# Substitutions in a minibinder against a tRNA ligase C-terminal domain protein

The target is a His/Gly/Thr/Pro-type tRNA ligase C-terminal domain-containing protein from Actinomycetes.

Target sequence: MWPLSVAPFHVAVVPAQTTDDVTAAAEDVYANLAAAGVEVVIDDRAERAGVKFRDVELTGIPYRVTIGRRALAEGMAEVTARATGETEKVPLDAVVAHVRSLVNA

Starting binder sequence: DEAKRMFEEALRLAEEQGDEMMVNYIKLALRLYLHAISDESGPTPEAARRKRERRRRQYERQARKTLRYLRAAQ

The two are predicted to dock like this:
Amino acid sequence: MWPLSVAPFHVAVVPAQTTDDVTAAAEDVYANLAAAGVEVVIDDRAERAGVKFRDVELTGIPYRVTIGRRALAEGMAEVTARATGETEKVPLDAVVAHVRSLVNA
Amino acid sequence: DEAKRMFEEALRLAEEQGDEMMVNYIKLALRLYLHAISDESGPTPEAARRKRERRRRQYERQARKTLRYLRAAQ
Repeated sequence: MWPLSVAPFHVAVVPAQTTDDVTAAAEDVYANLAAAGVEVVIDDRAERAGVKFRDVELTGIPYRVTIGRRALAEGMAEVTARATGETEKVPLDAVVAHVRSLVNA
Repeated sequence: DEAKRMFEEALRLAEEQGDEMMVNYIKLALRLYLHAISDESGPTPEAARRKRERRRRQYERQARKTLRYLRAAQ
């Protein structure tokens, strides 16, 4: 894992499914994070979620935001910290602020 | 294609330095970049074009940052 000071991207946004609702929500989170000055990447390839998670985990990117169908139905996204392996459910409208606080900590 | 060129040079340097985590990052970044610039999805052709251009600029910035980091580590 990289310290934040040397990490090229701080956050990876990963849509877990290829359905329009998930991909639109993921694109929105990605765009809002980028607009807030977060070094963010999105993996919106039409690949299985496990493949995308593994690809991101092989890098040193410290945080992952997962947009999945079930959490999205609750208006939530999942934020995973690489350092701890812990995942939090965060409301979609709070994701940007939450992630910014993690990256700047 | 400037971002592609910079990522390819960065990959070469990361491999020479034996930095496996950076190698994995650069390979992923290059795959995602190539996907992003070919992506035609969006509500209108203009929206899709703007999306591709935003991502191109972001990847160019990241490729420069990565290449600069690897050159300084030589």

All structures and binding effects here are model predictions, and experiments could show something different.

## Trial 1: Y59F + Q62T

With Y59F + Q62T in place, predicted binding is about the same as for the starting design. On binder helix 3, Tyr59 packs against target Phe9 and Val41, while Gln62 lies against target Pro8 and Phe9, hydrogen-bonding to the Pro8 backbone and Glu39. Neither replacement keeps a steady contact. A new salt bridge from binder Lys65 to target Glu39 may compensate.

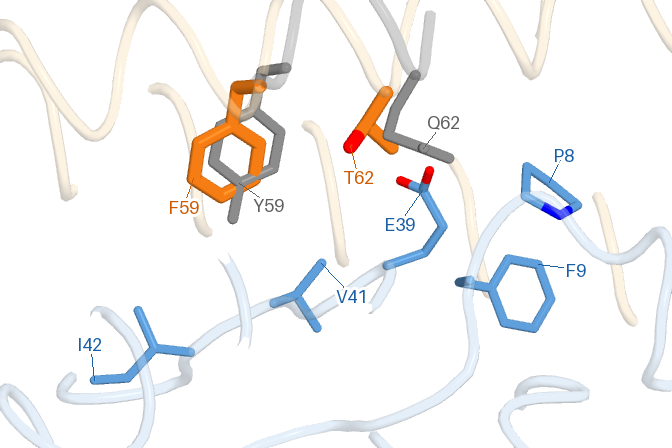
Y59F + Q62T near target Pro8, Phe9, Glu39 and Val41, with old side chains gray, new ones orange and target residues blue. In every panel, a dashed line is a polar contact in that particular model; the text counts only contacts that most of the models share.

## Trial 2: H35R + Q62R

H35R + Q62R, computed against the starting design, comes out negative for binding. Arg35, on binder helix 2, forms a salt bridge with target Asp44, and Arg62 forms one with target Glu39. However, position 62 lets go of target Pro8, binder Tyr25 leaves target Trp2, and binder Tyr59 leaves target Phe9 and Val41. The charge pairs apparently do not repay the lost packing.

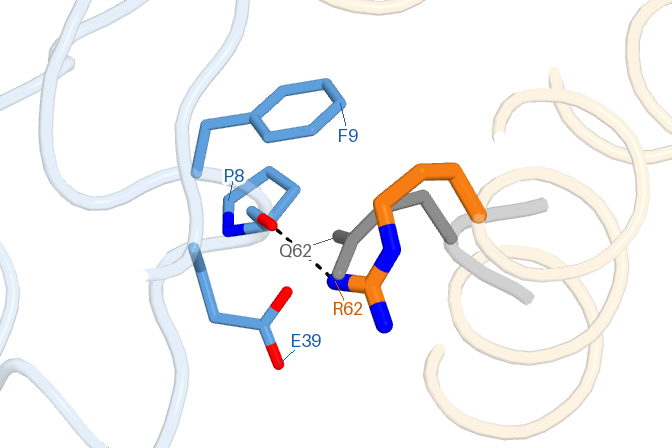
Q62R beside target Pro8, Phe9 and Glu39.

## Trial 3: F7Y + Q62H

In the F7Y + Q62H variant, the predicted interaction with the target is preserved. Tyr7, on binder helix 1, only grazes target Phe9. His62 keeps the glutamine's packing on target Pro8 and Phe9 but not its hydrogen bonds. Binder Tyr25 gains a hydrogen bond to the target Phe9 backbone, so gains and losses may cancel.

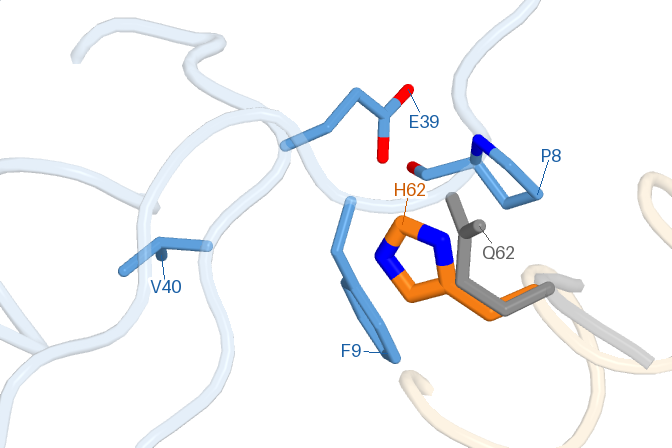
Q62H with target Pro8, Phe9, Glu39 and Val40.

## Trial 4: L32F + Q62M

L32F + Q62M appears to impair predicted binding severely. Leu32, on binder helix 2, rests against target Asp43 and Arg45, whereas Phe32 retains only Asp43. Met62 still packs but has no polar group to replace the glutamine's hydrogen bonds. Binder Met21 also loses target Thr59 and Gly60, suggesting that helix 2 sits less well. Either substitution could be responsible.

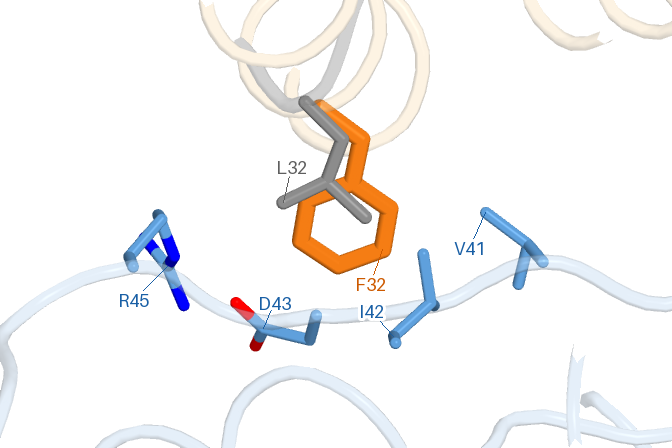
L32F near target Val41, Asp43 and Arg45.

## Trial 5: M22G + A29M

With M22G + A29M in place, predicted binding is far stronger than for the starting design. On binder helix 2, Gly22 gives up most of the methionine's contact with target Trp2, while Met29 reaches target Phe9, which alanine did not. Binder Tyr25 also gains target Ile61, and binder Tyr69 gains Trp2. Better burial of this hydrophobic surface is a plausible cause, though neither substitution is tested alone. Both carry forward in the best design so far.

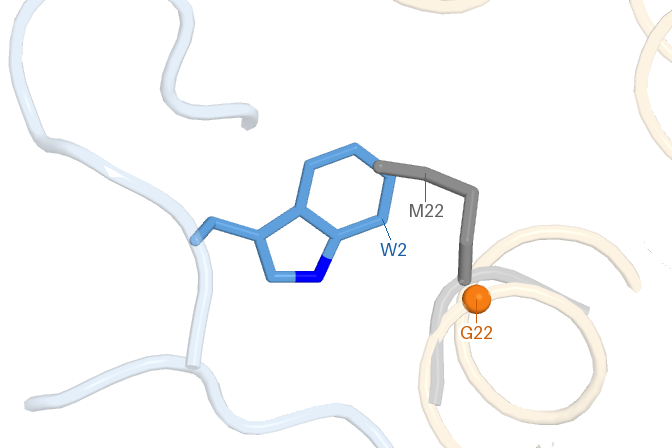
M22G next to target Trp2.

## Trial 6: L28M + L32V

For L28M + L32V versus the best design so far, the computed outcome is strongly negative for binding. Met28, on binder helix 2, keeps the leucine's contacts with target Asp55, Val56 and Thr59 and adds Asp43. Val32 still meets target Asp43 and Arg45. The contacts do not explain the drop, although valine's lower helix propensity could contribute.

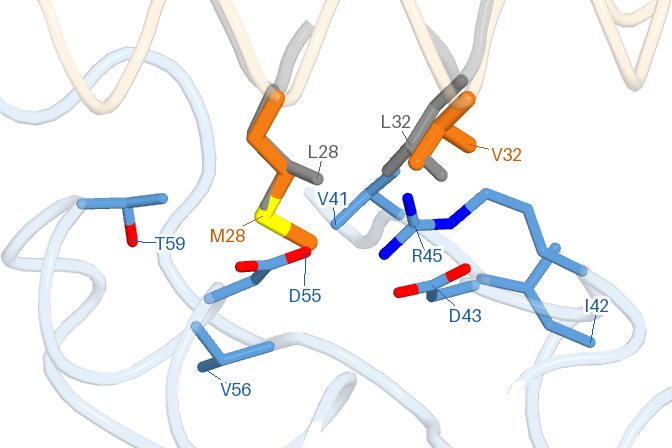
L28M + L32V among target Asp43, Arg45, Asp55, Val56 and Thr59.

## Trial 7: L28T + L32Y + R61H

In the L28T + L32Y + R61H variant, the modelled interaction is weakened. The shorter Thr28 no longer reaches target Val56, and His61, on binder helix 3, loses the arginine's salt bridge to target Glu39. Tyr32 adds packing on target Val41 and a hydrogen bond to Asp43, but these seem insufficient to offset the losses.

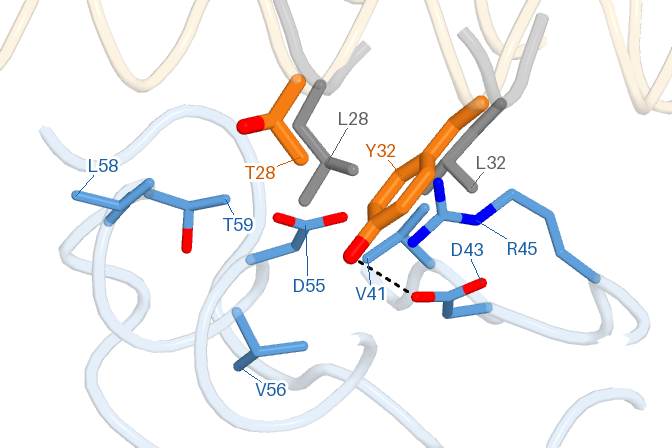
L28T + L32Y with target Val41, Asp43, Arg45, Val56 and Thr59.

## Trial 8: Q58A + Q62D

Q58A + Q62D appears to improve predicted binding. Ala58, on binder helix 3, gives up hydrogen bonds to target Tyr30 and the Val40 backbone. Asp62 keeps the packing on target Pro8 and Phe9 and trades a hydrogen bond with Glu39 for one with the Phe9 backbone. A carboxylate is a good acceptor for a backbone NH, and the shorter side chains may let the helix settle closer. The pair joins the best design so far.

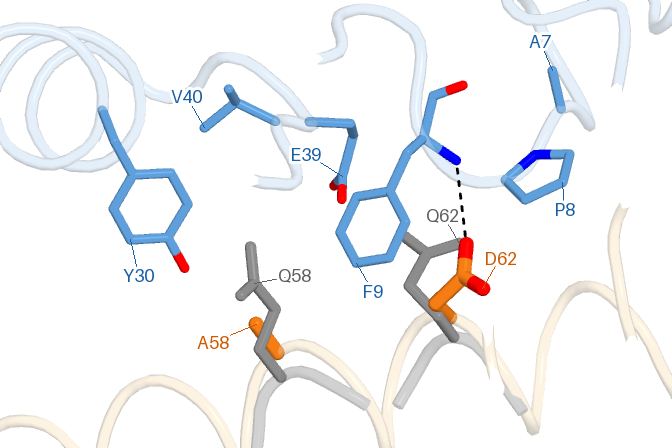
Q58A + Q62D near target Pro8, Phe9, Tyr30, Glu39 and Val40.

## Trial 9: F7Y + E40T + K65R

With F7Y + E40T + K65R in place, expected binding matches that of the best design so far. Tyr7 again just brushes target Phe9, and binder loop position 40 has no steady contact either way. Arg65, on helix 3, swaps the lysine's salt bridge with target Glu39 for a hydrogen bond to the Ala7 backbone. Binder Asp62 loses its backbone hydrogen bond without evident net cost.

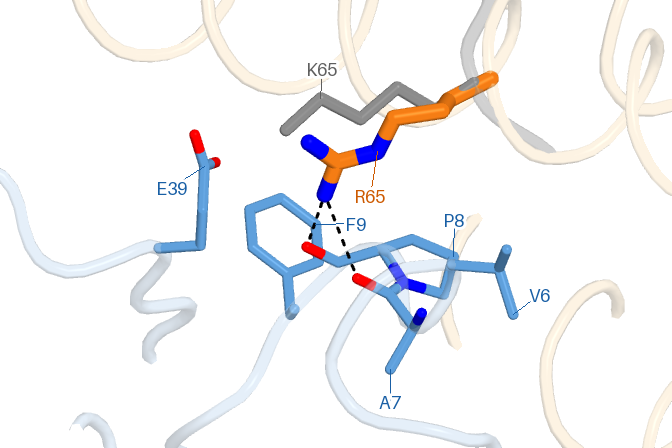
K65R alongside target Val6, Ala7, Pro8 and Glu39.

## Trial 10: A10S + Y59F

Computed against the best design so far, A10S + Y59F is flat for binding. Position 10, on binder helix 1, has no steady target contact as either residue. Phe59 packs on target Phe9 and Val41 just as the tyrosine does, suggesting that the hydroxyl is dispensable.

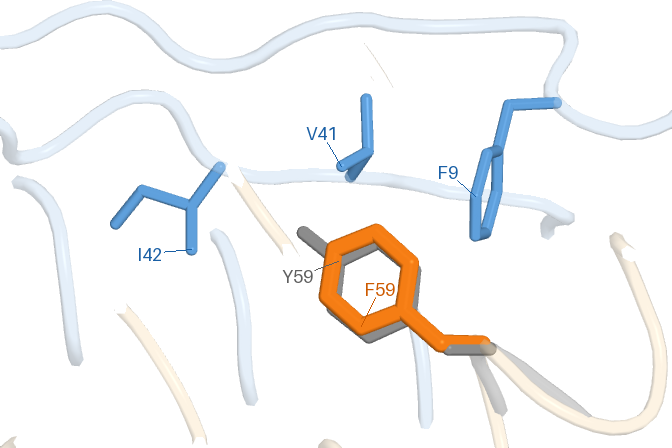
Y59F facing target Phe9, Val41 and Ile42.

## Trial 11: Y25R + D62L

In the Y25R + D62L variant, the predicted interaction is greatly weakened. Binder Tyr25 packs against target Trp2, Pro8, Thr59 and Ile61 and hydrogen-bonds to the Phe9 backbone. Arg25 engages only Thr59, and its charge is probably a poor match for this largely nonpolar site. Leu62 still touches target Phe9 but cannot hydrogen-bond through its side chain. Binder Tyr59 loses its packing as well.

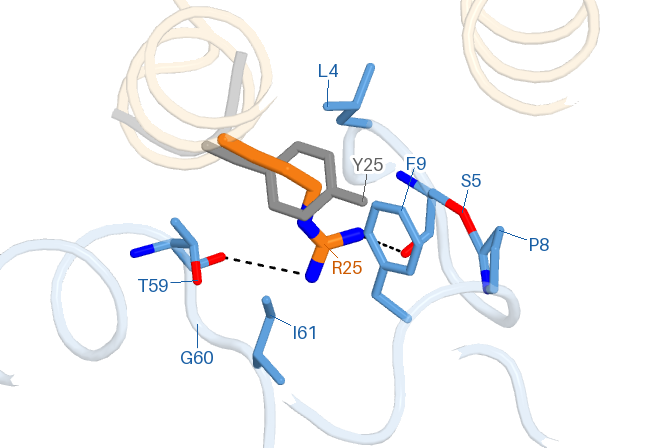
Y25R near target Pro8, Phe9, Thr59 and Ile61.

## Trial 12: R55K + A58V

R55K + A58V appears to impair modelled binding. Lys55, on binder helix 3, stays against target Tyr30 but loses the arginine's salt bridge with Asp44. Val58 packs on target Phe9, while binder Tyr59 loses that residue and binder Asp62 loses its hydrogen bond to it. The branched valine may be crowding its neighbours away.

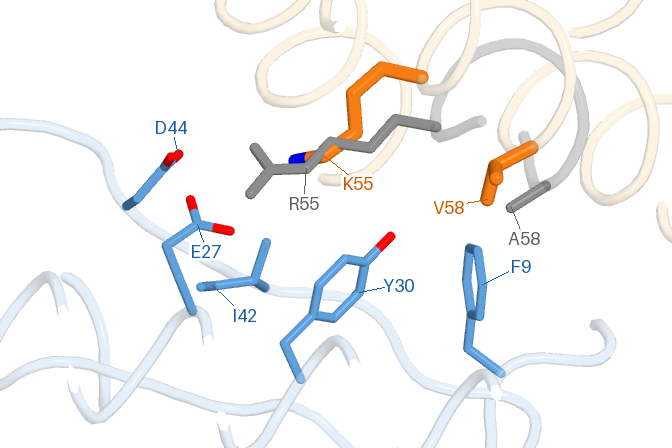
R55K + A58V with target Phe9, Glu27, Tyr30 and Asp44.

## Trial 13: K4E + F7Y + Y59F

With K4E + F7Y + Y59F in place, predicted binding is stronger than for the best design so far. Glu4, on binder helix 1, has no steady target contact, Tyr7 skims target Phe9, and Phe59 retains Phe9 and Val41. Binder Arg31 newly packs on target Arg45, but the contacts offer little explanation. F7Y and Y59F have each appeared in neutral variants, though never together, so K4E cannot simply take the credit. All three carry forward.

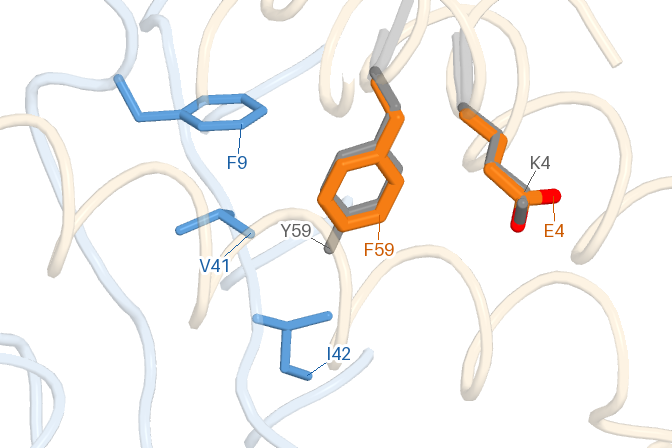
Close-up of K4E and Y59F, with target Phe9, Val41 and Ile42.

## Trial 14: D39H + Y69L

For D39H + Y69L, the computed effect on binding is neutral relative to the best design so far. His39, in a binder loop, removes a negative charge close to target Asp44. Leu69, on helix 3, gives up most of the tyrosine's packing on target Trp2 and Val6, while binder Thr66 picks up Trp2. These effects may balance.

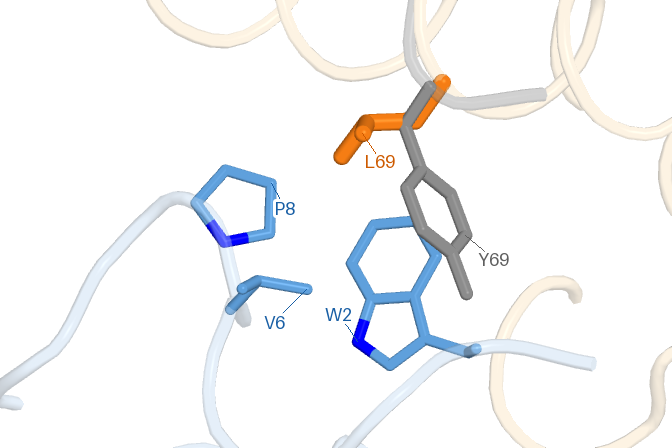
Y69L beside target Trp2, Val6 and Pro8.

## Trial 15: R12A + D62G

In the R12A + D62G variant, the predicted interaction is sharply weakened. Position 12, on binder helix 1, has no steady target contact before or after. Gly62 loses both the packing on target Phe9 and the hydrogen bond to its backbone, and glycine tends to destabilize helices. D62G is the likelier cause, though it is not isolated.

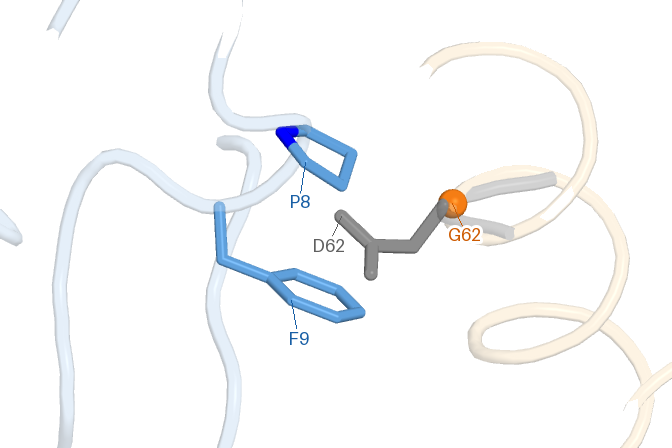
D62G next to target Pro8 and Phe9.

## Trial 16: Y25D + L28F + K65W

Y25D + L28F + K65W appears to impair predicted binding heavily. Asp25 hydrogen-bonds to target Trp2 but abandons Pro8, Phe9, Thr59 and Ile61. Phe28 keeps the leucine's partners, and Trp65 trades the salt bridge with target Glu39 for packing on Pro8. Binder Met21 loses target Trp2, Thr59 and Gly60. As with Y25R, replacing the ring with a charge plausibly undermines the hydrophobic patch.

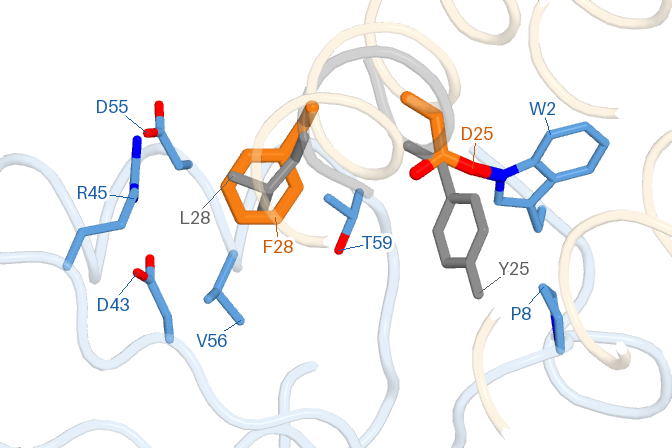
Y25D + L28F among target Trp2, Pro8, Asp55, Val56 and Thr59.

## The final design

The best design overall comes from trial 13 and carries K4E + F7Y + M22G + A29M + Q58A + Y59F + Q62D. Its predicted binding is far stronger than that of the starting design, and its interface is modelled with confidence.

Final binder sequence: DEAERMYEEALRLAEEQGDEMGVNYIKLMLRLYLHAISDESGPTPEAARRKRERRRRAFERDARKTLRYLRAAQ

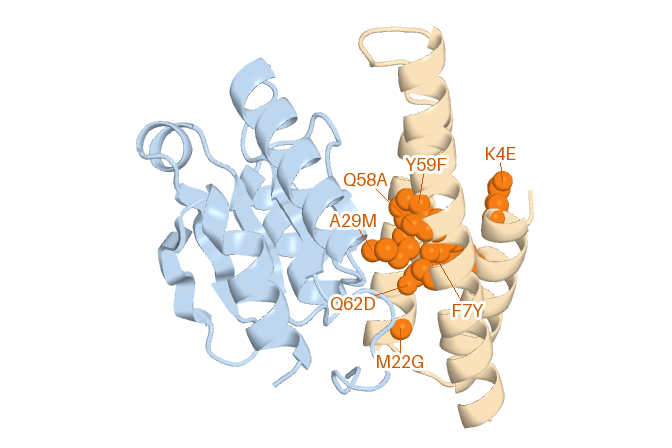
The final complex, with the target pale blue, the binder pale orange and side chains that differ from the start as orange spheres.

## What this target wants from a binder

The predictions favor hydrophobic cover over target Trp2, Pro8, Phe9, Thr59 and Ile61. Binder Met21 and Tyr25 supply much of it, joined by Met29, which arrives together with Gly22. An aromatic ring at binder position 59 covers target Phe9 and Val41. Leucine is favored at binder positions 28 and 32, where every variant with a replacement fares worse, always alongside other substitutions.

Around this patch, the models favor binder Asp62 against the target Phe9 backbone, paired with a small Ala58. Binder His35 and Arg55 engage target Asp44, while positions 65 and 69 tolerate some change.

The predictions argue against a charge at binder position 25, against glycine, arginine or a purely nonpolar side chain at 62, and against gaining salt bridges at the expense of packing around target Phe9.